Computed substitutions in an 82-residue minibinder against Wallemia ALG13

The target was the UDP-N-acetylglucosamine transferase subunit ALG13 from Wallemia, possibly a single domain of it: MTKSALITVGSTRFDGLIGQCKDIVEALAKQGYTRVVVQHGKSPLPEGLDGCVTEAFEYTDSLSKYIEQSDIVISHAGACTGTVIEVLRSNKKLVVVHNEKLLDDHQKELAVRLSRLGYCVHSSVENLLSTLHATDLDKVSPAAFPEFAADRVRRFFDGQAGFPV

The starting minibinder was: QSLFEDFQRAAQEAKSEREFVNKILDILAKRSKKLAEKVRNLAKYADKDPEYFKRQLKKIVKQIASSPEDEEKSIEAIELYL

The predicted pose of the binder on its target:
Amino acid sequence: MTKSALITVGSTRFDGLIGQCKDIVEALAKQGYTRVVVQHGKSPLPEGLDGCVTEAFEYTDSLSKYIEQSDIVISHAGACTGTVIEVLRSNKKLVVVHNEKLLDDHQKELAVRLSRLGYCVHSSVENLLSTLHATDLDKVSPAAFPEFAADRVRRFFDGQAGFPV
Amino acid sequence: QSLFEDFQRAAQEAKSEREFVNKILDILAKRSKKLAEKVRNLAKYADKDPEYFKRQLKKIVKQIASSPEDEEKSIEAIELYL
């Protein structure tokens, strides 16, 4: 059975993640995740990546269909995104990648907390490839996220990014 | 059985934040006869003074958790869910 992955940075710039995408796609393929979609936002695609992935794009009005079609999502911890919450609600395998260059330590703290509670795998962008190589992705089995808590977590992300809560 | 596992089970079963709070208070009251009255009296603060409520929950968790790891995970669950 072909397994699918989504790599997304939303509509933002995350060159550290997107710049590694050829190696990430190769790591995913070694574990049977051969249908890969990349939303690269404002980051330039590495040369040759478009030939290695099923689809690549900058922007979409909704990630919902891409998340639903995926078996695993690799997502930035992004300040404005509901992507993490949507993936948690879909109970898909989730890897959350933080960008150490950003001053928003609260997103890193939340990602670490979610990981410690069994909802995702968390990594820095610098450690992502080693994390993917060391993790049997097929055995990642995220706990079901409690529905009563989903709105609180969304407000936390939105509040840290300055959006209305 | 670890306190964290009980909290996670309560989170999966609860249909609302209120139900979750009631379940964890019951778990804590059952784990310590000495603390049962304090736990029952704490329930009224959940709405009135949420920060005081959370602080007291964490203090109780520190007293009854089965290990340092169980304590830390239980406190993280309180922070994430409440």

Every structure and every binding outcome discussed here was calculated by a model, and none was measured at the bench.

1. The first mutant carried E76Y, tested on the starting design as the baseline. Computed binding went up by a wide margin, so E76Y was carried forward. Position 76 is in the binder's helix 5, where the glutamate had packed against target R113 and formed a salt bridge with it. The tyrosine gave up that charge pairing but packed against target R113, R116 and L117 together. Nearby, binder E79 picked up a salt bridge to R113, and binder K73 came into contact with R116. A likely reason for the gain is that an aromatic ring can pack against both a greasy leucine and positively charged arginines, so it could use more of this surface than the glutamate did.

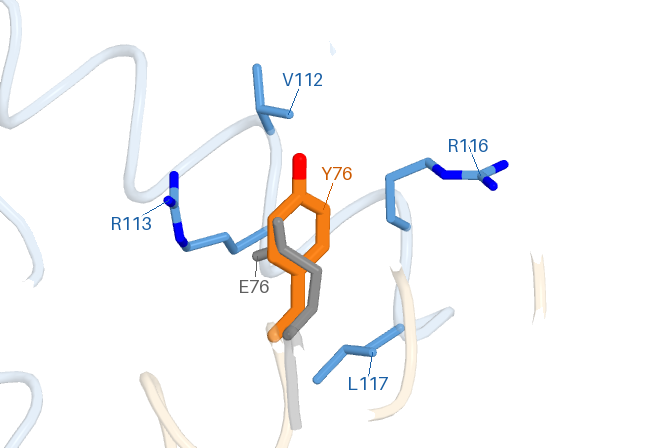
Close-up of E76Y, with the old side chain in gray, the new one in orange, and target residues V112, R113, R116 and L117 in blue. Here and below, any dashes link polar atoms that lie close in one sampled model; some don't hold up in repeat predictions, and the text doesn't count them.

2. The next mutant combined L80Y and Y81A, neighbors near the end of helix 5. It was predicted to bind far more weakly, and the baseline stayed as it was. In the baseline, L80 packed on target R113, L114, L117 and F163, while Y81 hydrogen-bonded to Y119 and packed on Y119, P146 and F148. The model could not place either new side chain with confidence, so their contacts can't be read. Alanine is much smaller than tyrosine, and lost packing at 81 may have contributed, but the pair doesn't show which substitution did the damage.

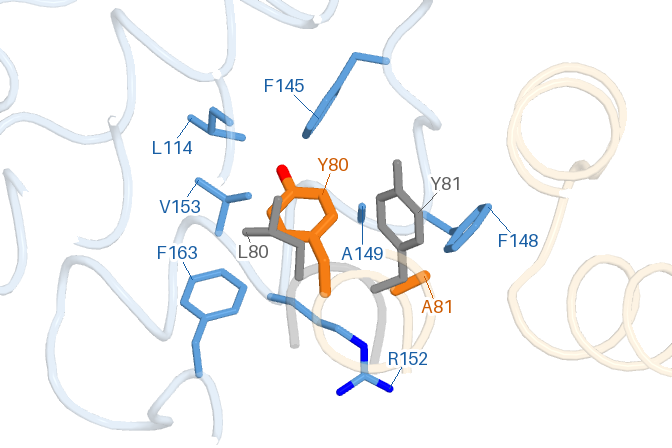
Close-up of L80Y and Y81A, with target residues L114, F145, F148, A149, R152, V153 and F163.

3. The third mutant was E51Y, in helix 4. Computed binding was essentially unchanged, and the substitution was not kept. The glutamate had only grazed target P164, whereas the tyrosine packed against it. The bigger aromatic side chain did make more contact, but with just one target residue, which is perhaps too little to matter.

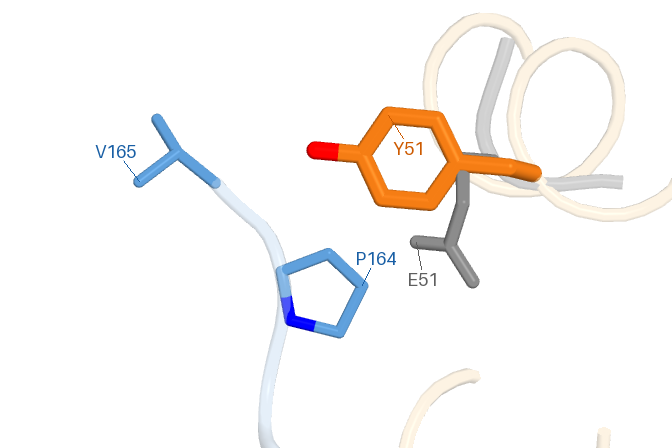
Close-up of E51Y, with target residues P164 and V165.

4. Y81F removed only a hydroxyl group from the helix 5 tyrosine. This mutant was predicted to bind more tightly, a clear gain, and it became the new baseline. The old Y81 had hydrogen-bonded to target Y119 while packing on Y119, P146 and F148. F81 lost that hydrogen bond but kept all three packing contacts and added L117 and A149. The change also had costs elsewhere: binder Q8 lost its hydrogen bond to Y119, and binder L80 lost its packing on L114. The gain suggests that this mostly nonpolar patch suits a plain aromatic ring better than one carrying a polar hydroxyl.

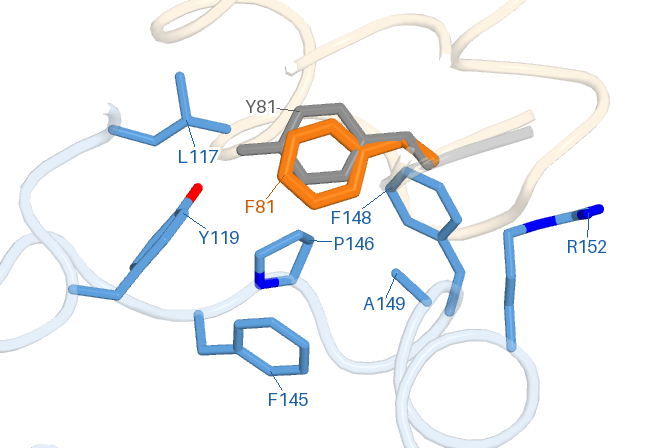
Close-up of Y81F, with target residues L117, Y119, F145, P146, F148, A149 and R152.

5. K73Q and E79S, both in helix 5, were made together. Computed binding went down sharply, and neither was adopted. K73 had packed on target R116 and L117; Q73 instead made a side-chain hydrogen bond to the backbone of R116. E79 had paired with R113 through a salt bridge and packed on F163, while S79 made only slight contact with R113, F163 and P164. Binder L80 also lost its packing on R113, and F81 lost its packing on L117. Serine is too short and uncharged to replace glutamate's salt bridge, but this mutant alone couldn't say whether that loss, the change at 73, or both lay behind the drop.

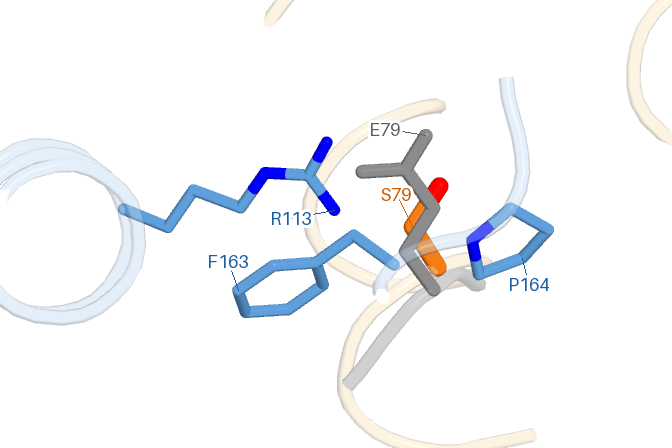
Close-up of E79S from the double mutant, with target residues R113, F163 and P164.

6. E79S was then tested alone on the same baseline. Computed binding held about level, and the baseline did not change. The salt bridge to target R113 and the packing on F163 disappeared again, leaving light contact with R113, F156 and P164. F81 gained packing on F145 but lost L117, and L80 lost L117 as well. The E79 salt bridge therefore seems to have been worth little overall. Set beside the previous mutant, this result points to K73Q as harmful, at least when combined with E79S.

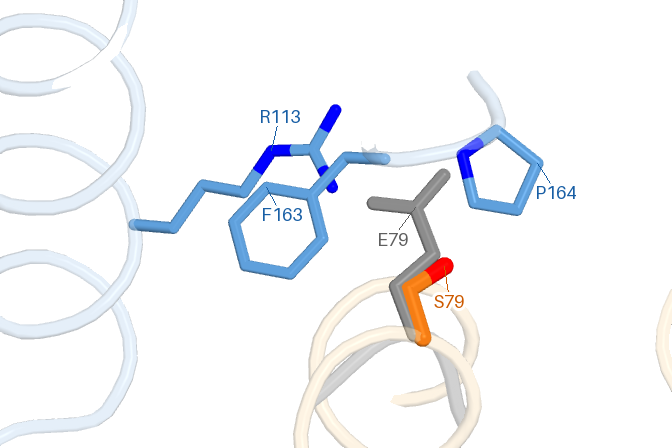
Close-up of E79S alone, with target residues R113, F163 and P164.

7. E72Q, also in helix 5, swapped an acid for its neutral amide. The mutant scored about the same as the baseline and was set aside. E72 had formed a salt bridge with target R116, and Q72 kept a hydrogen bond to that same arginine. F81 lost its packing on L117. The polar link to R116 apparently survived without the full negative charge.

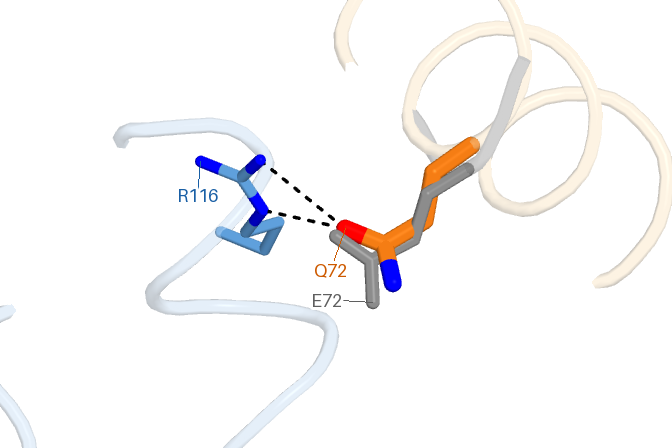
Close-up of E72Q, with target residue R116.

8. A77L and E79A were introduced together in helix 5. This mutant was predicted to bind more tightly, and both substitutions joined the baseline. Residue 77 made only marginal contact with target L117 both before and after. At 79, the salt bridge to R113 and the packing on F163 gave way to alanine packing on P164 and V165. L80 shifted its packing to P164 and away from R113 and L117, and K73 lost R116. On helix 1, Q8 hydrogen-bonded to Y119 and Q12 packed on A144. Small, nonpolar alanine plausibly suits the proline and valine, but the two substitutions were never separated, so the credit can't be assigned.

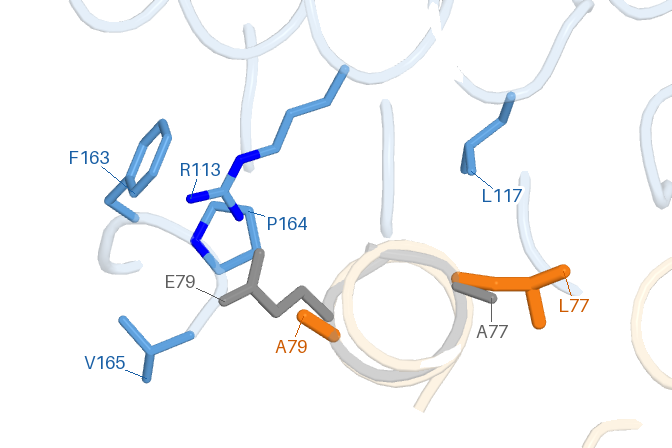
Close-up of E79A and A77L, with target residues R113, L117, F163, P164 and V165.

9. A14S changed a loop residue of the binder. Computed binding barely moved, and the baseline stood. Both alanine and serine packed against target F148. The two side chains are close in size, which may be why the added hydroxyl made so little difference.

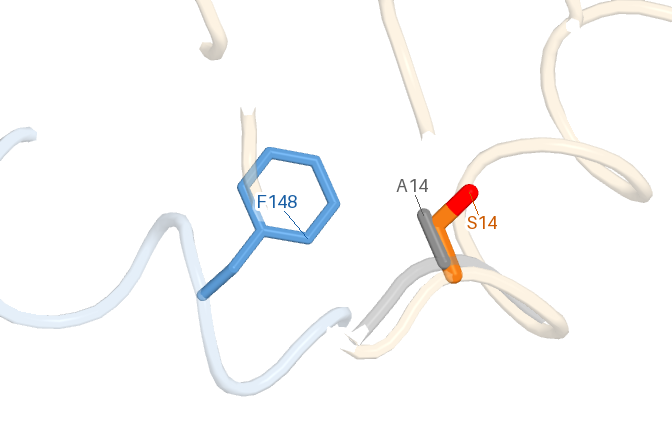
Close-up of A14S, with target residue F148.

10. A11G in helix 1 was paired with L80M in helix 5. Computed binding fell steeply, and the pair was dropped. A11 had packed on target P146; G11, with no side chain, only brushed P146 and F148. L80 had packed on F156 and P164, with its backbone hydrogen-bonded to R152. M80 packed instead on L110, R113, L114 and V153, and K73 lost L117. Methionine's list of contacts was longer, so counting contacts at 80 doesn't explain the fall. The missing methyl at 11 may have hurt, but the two effects can't be separated.

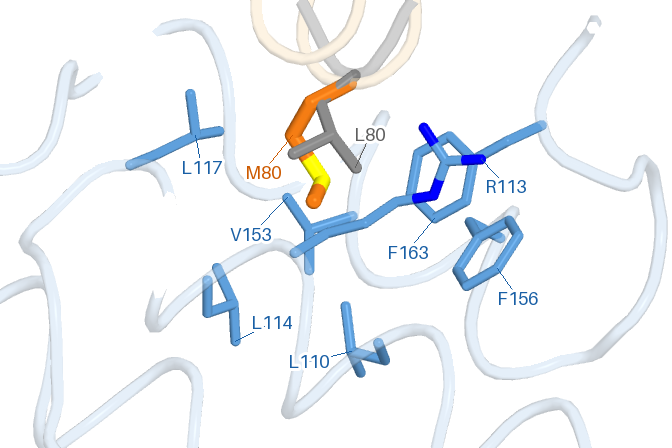
Close-up of L80M, with target residues L110, R113, L114, L117, V153, F156 and F163.

11. A11K and A79V came next as a pair. The mutant was predicted to bind far more weakly, and the baseline was retained. Before the change, A11 packed on target P146 and A79 on P164 and V165. Neither new side chain was placed confidently, so the new contacts are unknown. A long, charged lysine looks like a poor replacement for alanine beside a proline, though the valine may share the blame.

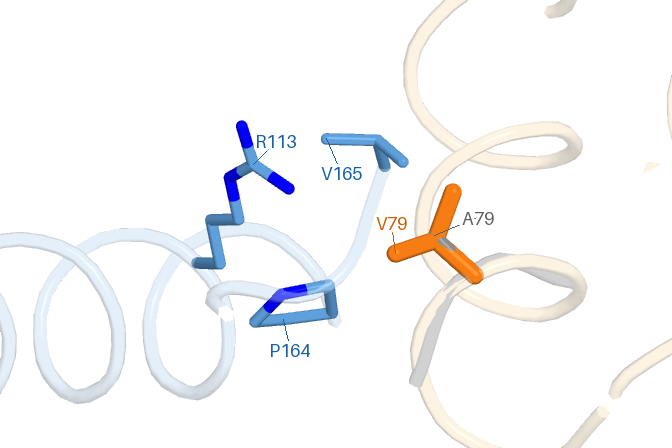
Close-up of A79V, laid onto the earlier design's pose, with target residues R113, P164 and V165.

12. S16V altered a binder loop. Computed binding dropped heavily, and the serine stayed. Residue 16 only skimmed target F148 in either form, so its own contacts don't account for the result. The binder's predicted placement shifted, however, costing Q8 its hydrogen bond to Y119, E17 its packing on F148, and K58 its side-chain hydrogen bond to the backbone of V165.

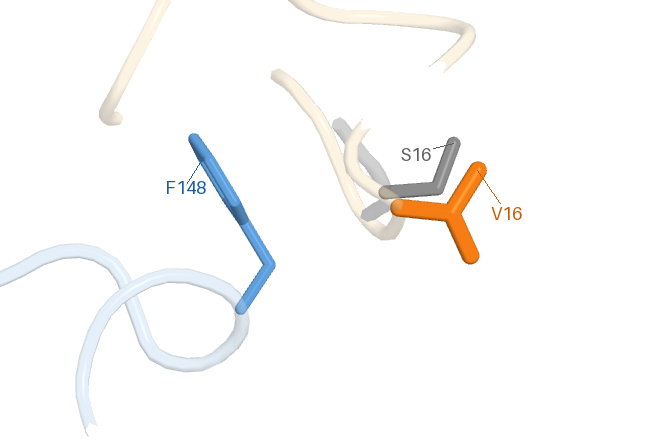
Close-up of S16V, with target residue F148.

13. Q12L in helix 1 and F81I in helix 5 were tried together. This mutant, too, was predicted to bind much more weakly, and the baseline was unchanged. Q12 had packed on target A144, and F81 on Y119, F145, P146, F148, A149 and V153. Neither replacement had a confident position. Isoleucine is nonpolar but lacks an aromatic ring, a plausible handicap at 81, though Q12L can't be ruled out as a cause.

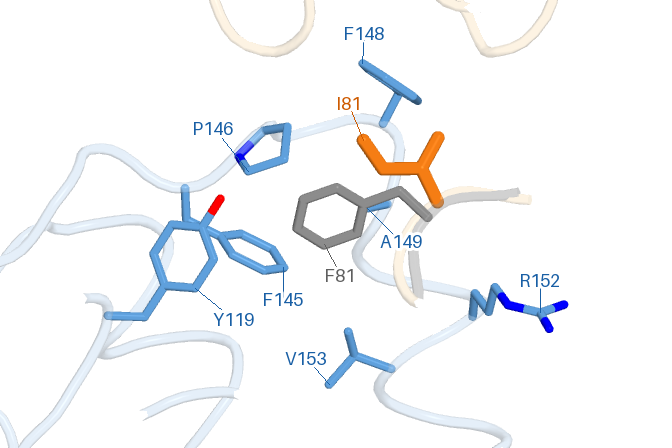
Close-up of F81I, with target residues Y119, F145, P146, F148, A149, R152 and V153.

14. F20Y added a hydroxyl to a helix 2 side chain. Computed binding went down by a large margin, so F20 was kept. Both versions packed on target F148. The losses lay elsewhere: the Q8 hydrogen bond to Y119, the A14 packing on F148, and the K58 hydrogen bond to the backbone of V165. The extra polar group may have been unwelcome here, but the contacts at 20 don't show why.

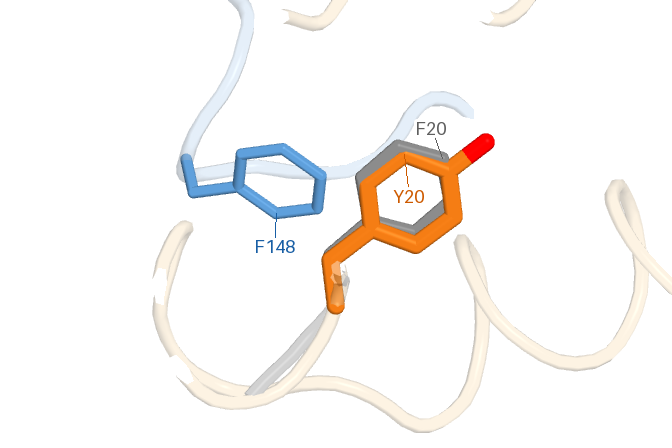
Close-up of F20Y, with target residue F148.

15. Q8L replaced a polar helix 1 side chain with a greasy one. The mutant was predicted to bind far more weakly and was not carried forward. Q8 had hydrogen-bonded to target Y119 and to the backbone of L117. L8 packed on Y119 and A143 instead, the predicted placement shifted, and the L82 backbone lost its hydrogen bond to R152. Leucine's side chain can't form hydrogen bonds, which probably explains part of the drop.

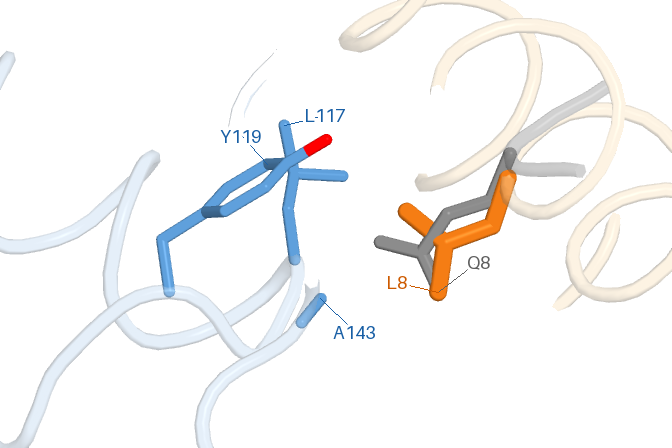
Close-up of Q8L, with target residues L117, Y119 and A143.

The overall best was the baseline set by A77L and E79A, which also carried E76Y and Y81F, and its computed binding was far above that of the start: QSLFEDFQRAAQEAKSEREFVNKILDILAKRSKKLAEKVRNLAKYADKDPEYFKRQLKKIVKQIASSPEDEEKSIYLIALFL

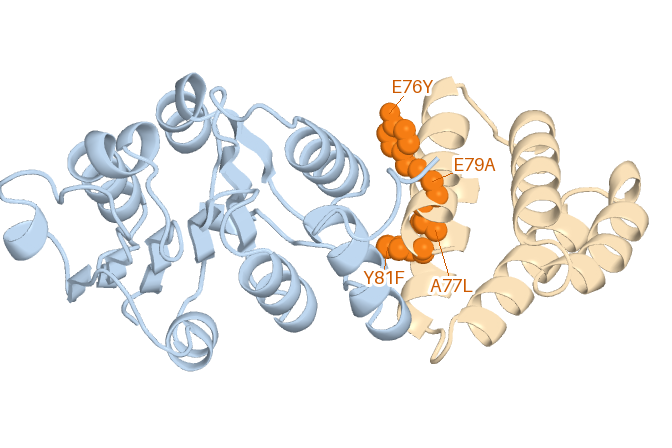
The whole final complex, with the target in pale blue, the binder in pale orange, and the side chains that differ from the start as orange spheres.

For this target, the predictions favored a helix 5 that offers aromatic and nonpolar side chains. Position 76 did well with tyrosine against R113, R116 and L117, and 81 with phenylalanine in the patch around Y119, P146 and F148. Leucine is the safe choice at 80, since both mutants that changed it did badly, though each had a second substitution. At 79, the salt bridge to R113 was dispensable: serine was neutral, and alanine was part of a gain shared with A77L. K73 is best kept, and 72 needs a polar partner for R116, charged or not.

On the other helices, the predictions favored a hydrogen-bonding glutamine at 8 and phenylalanine at 20. Alanine at 11 and glutamine at 12 are worth keeping, although their replacements were tested only in pairs. In the loop, 14 accepted either small residue, while 16 should stay serine. The main things to avoid are a greasy side chain at 8, an added hydroxyl at 20 or 81, and the assumption that more contacts always mean tighter predicted binding.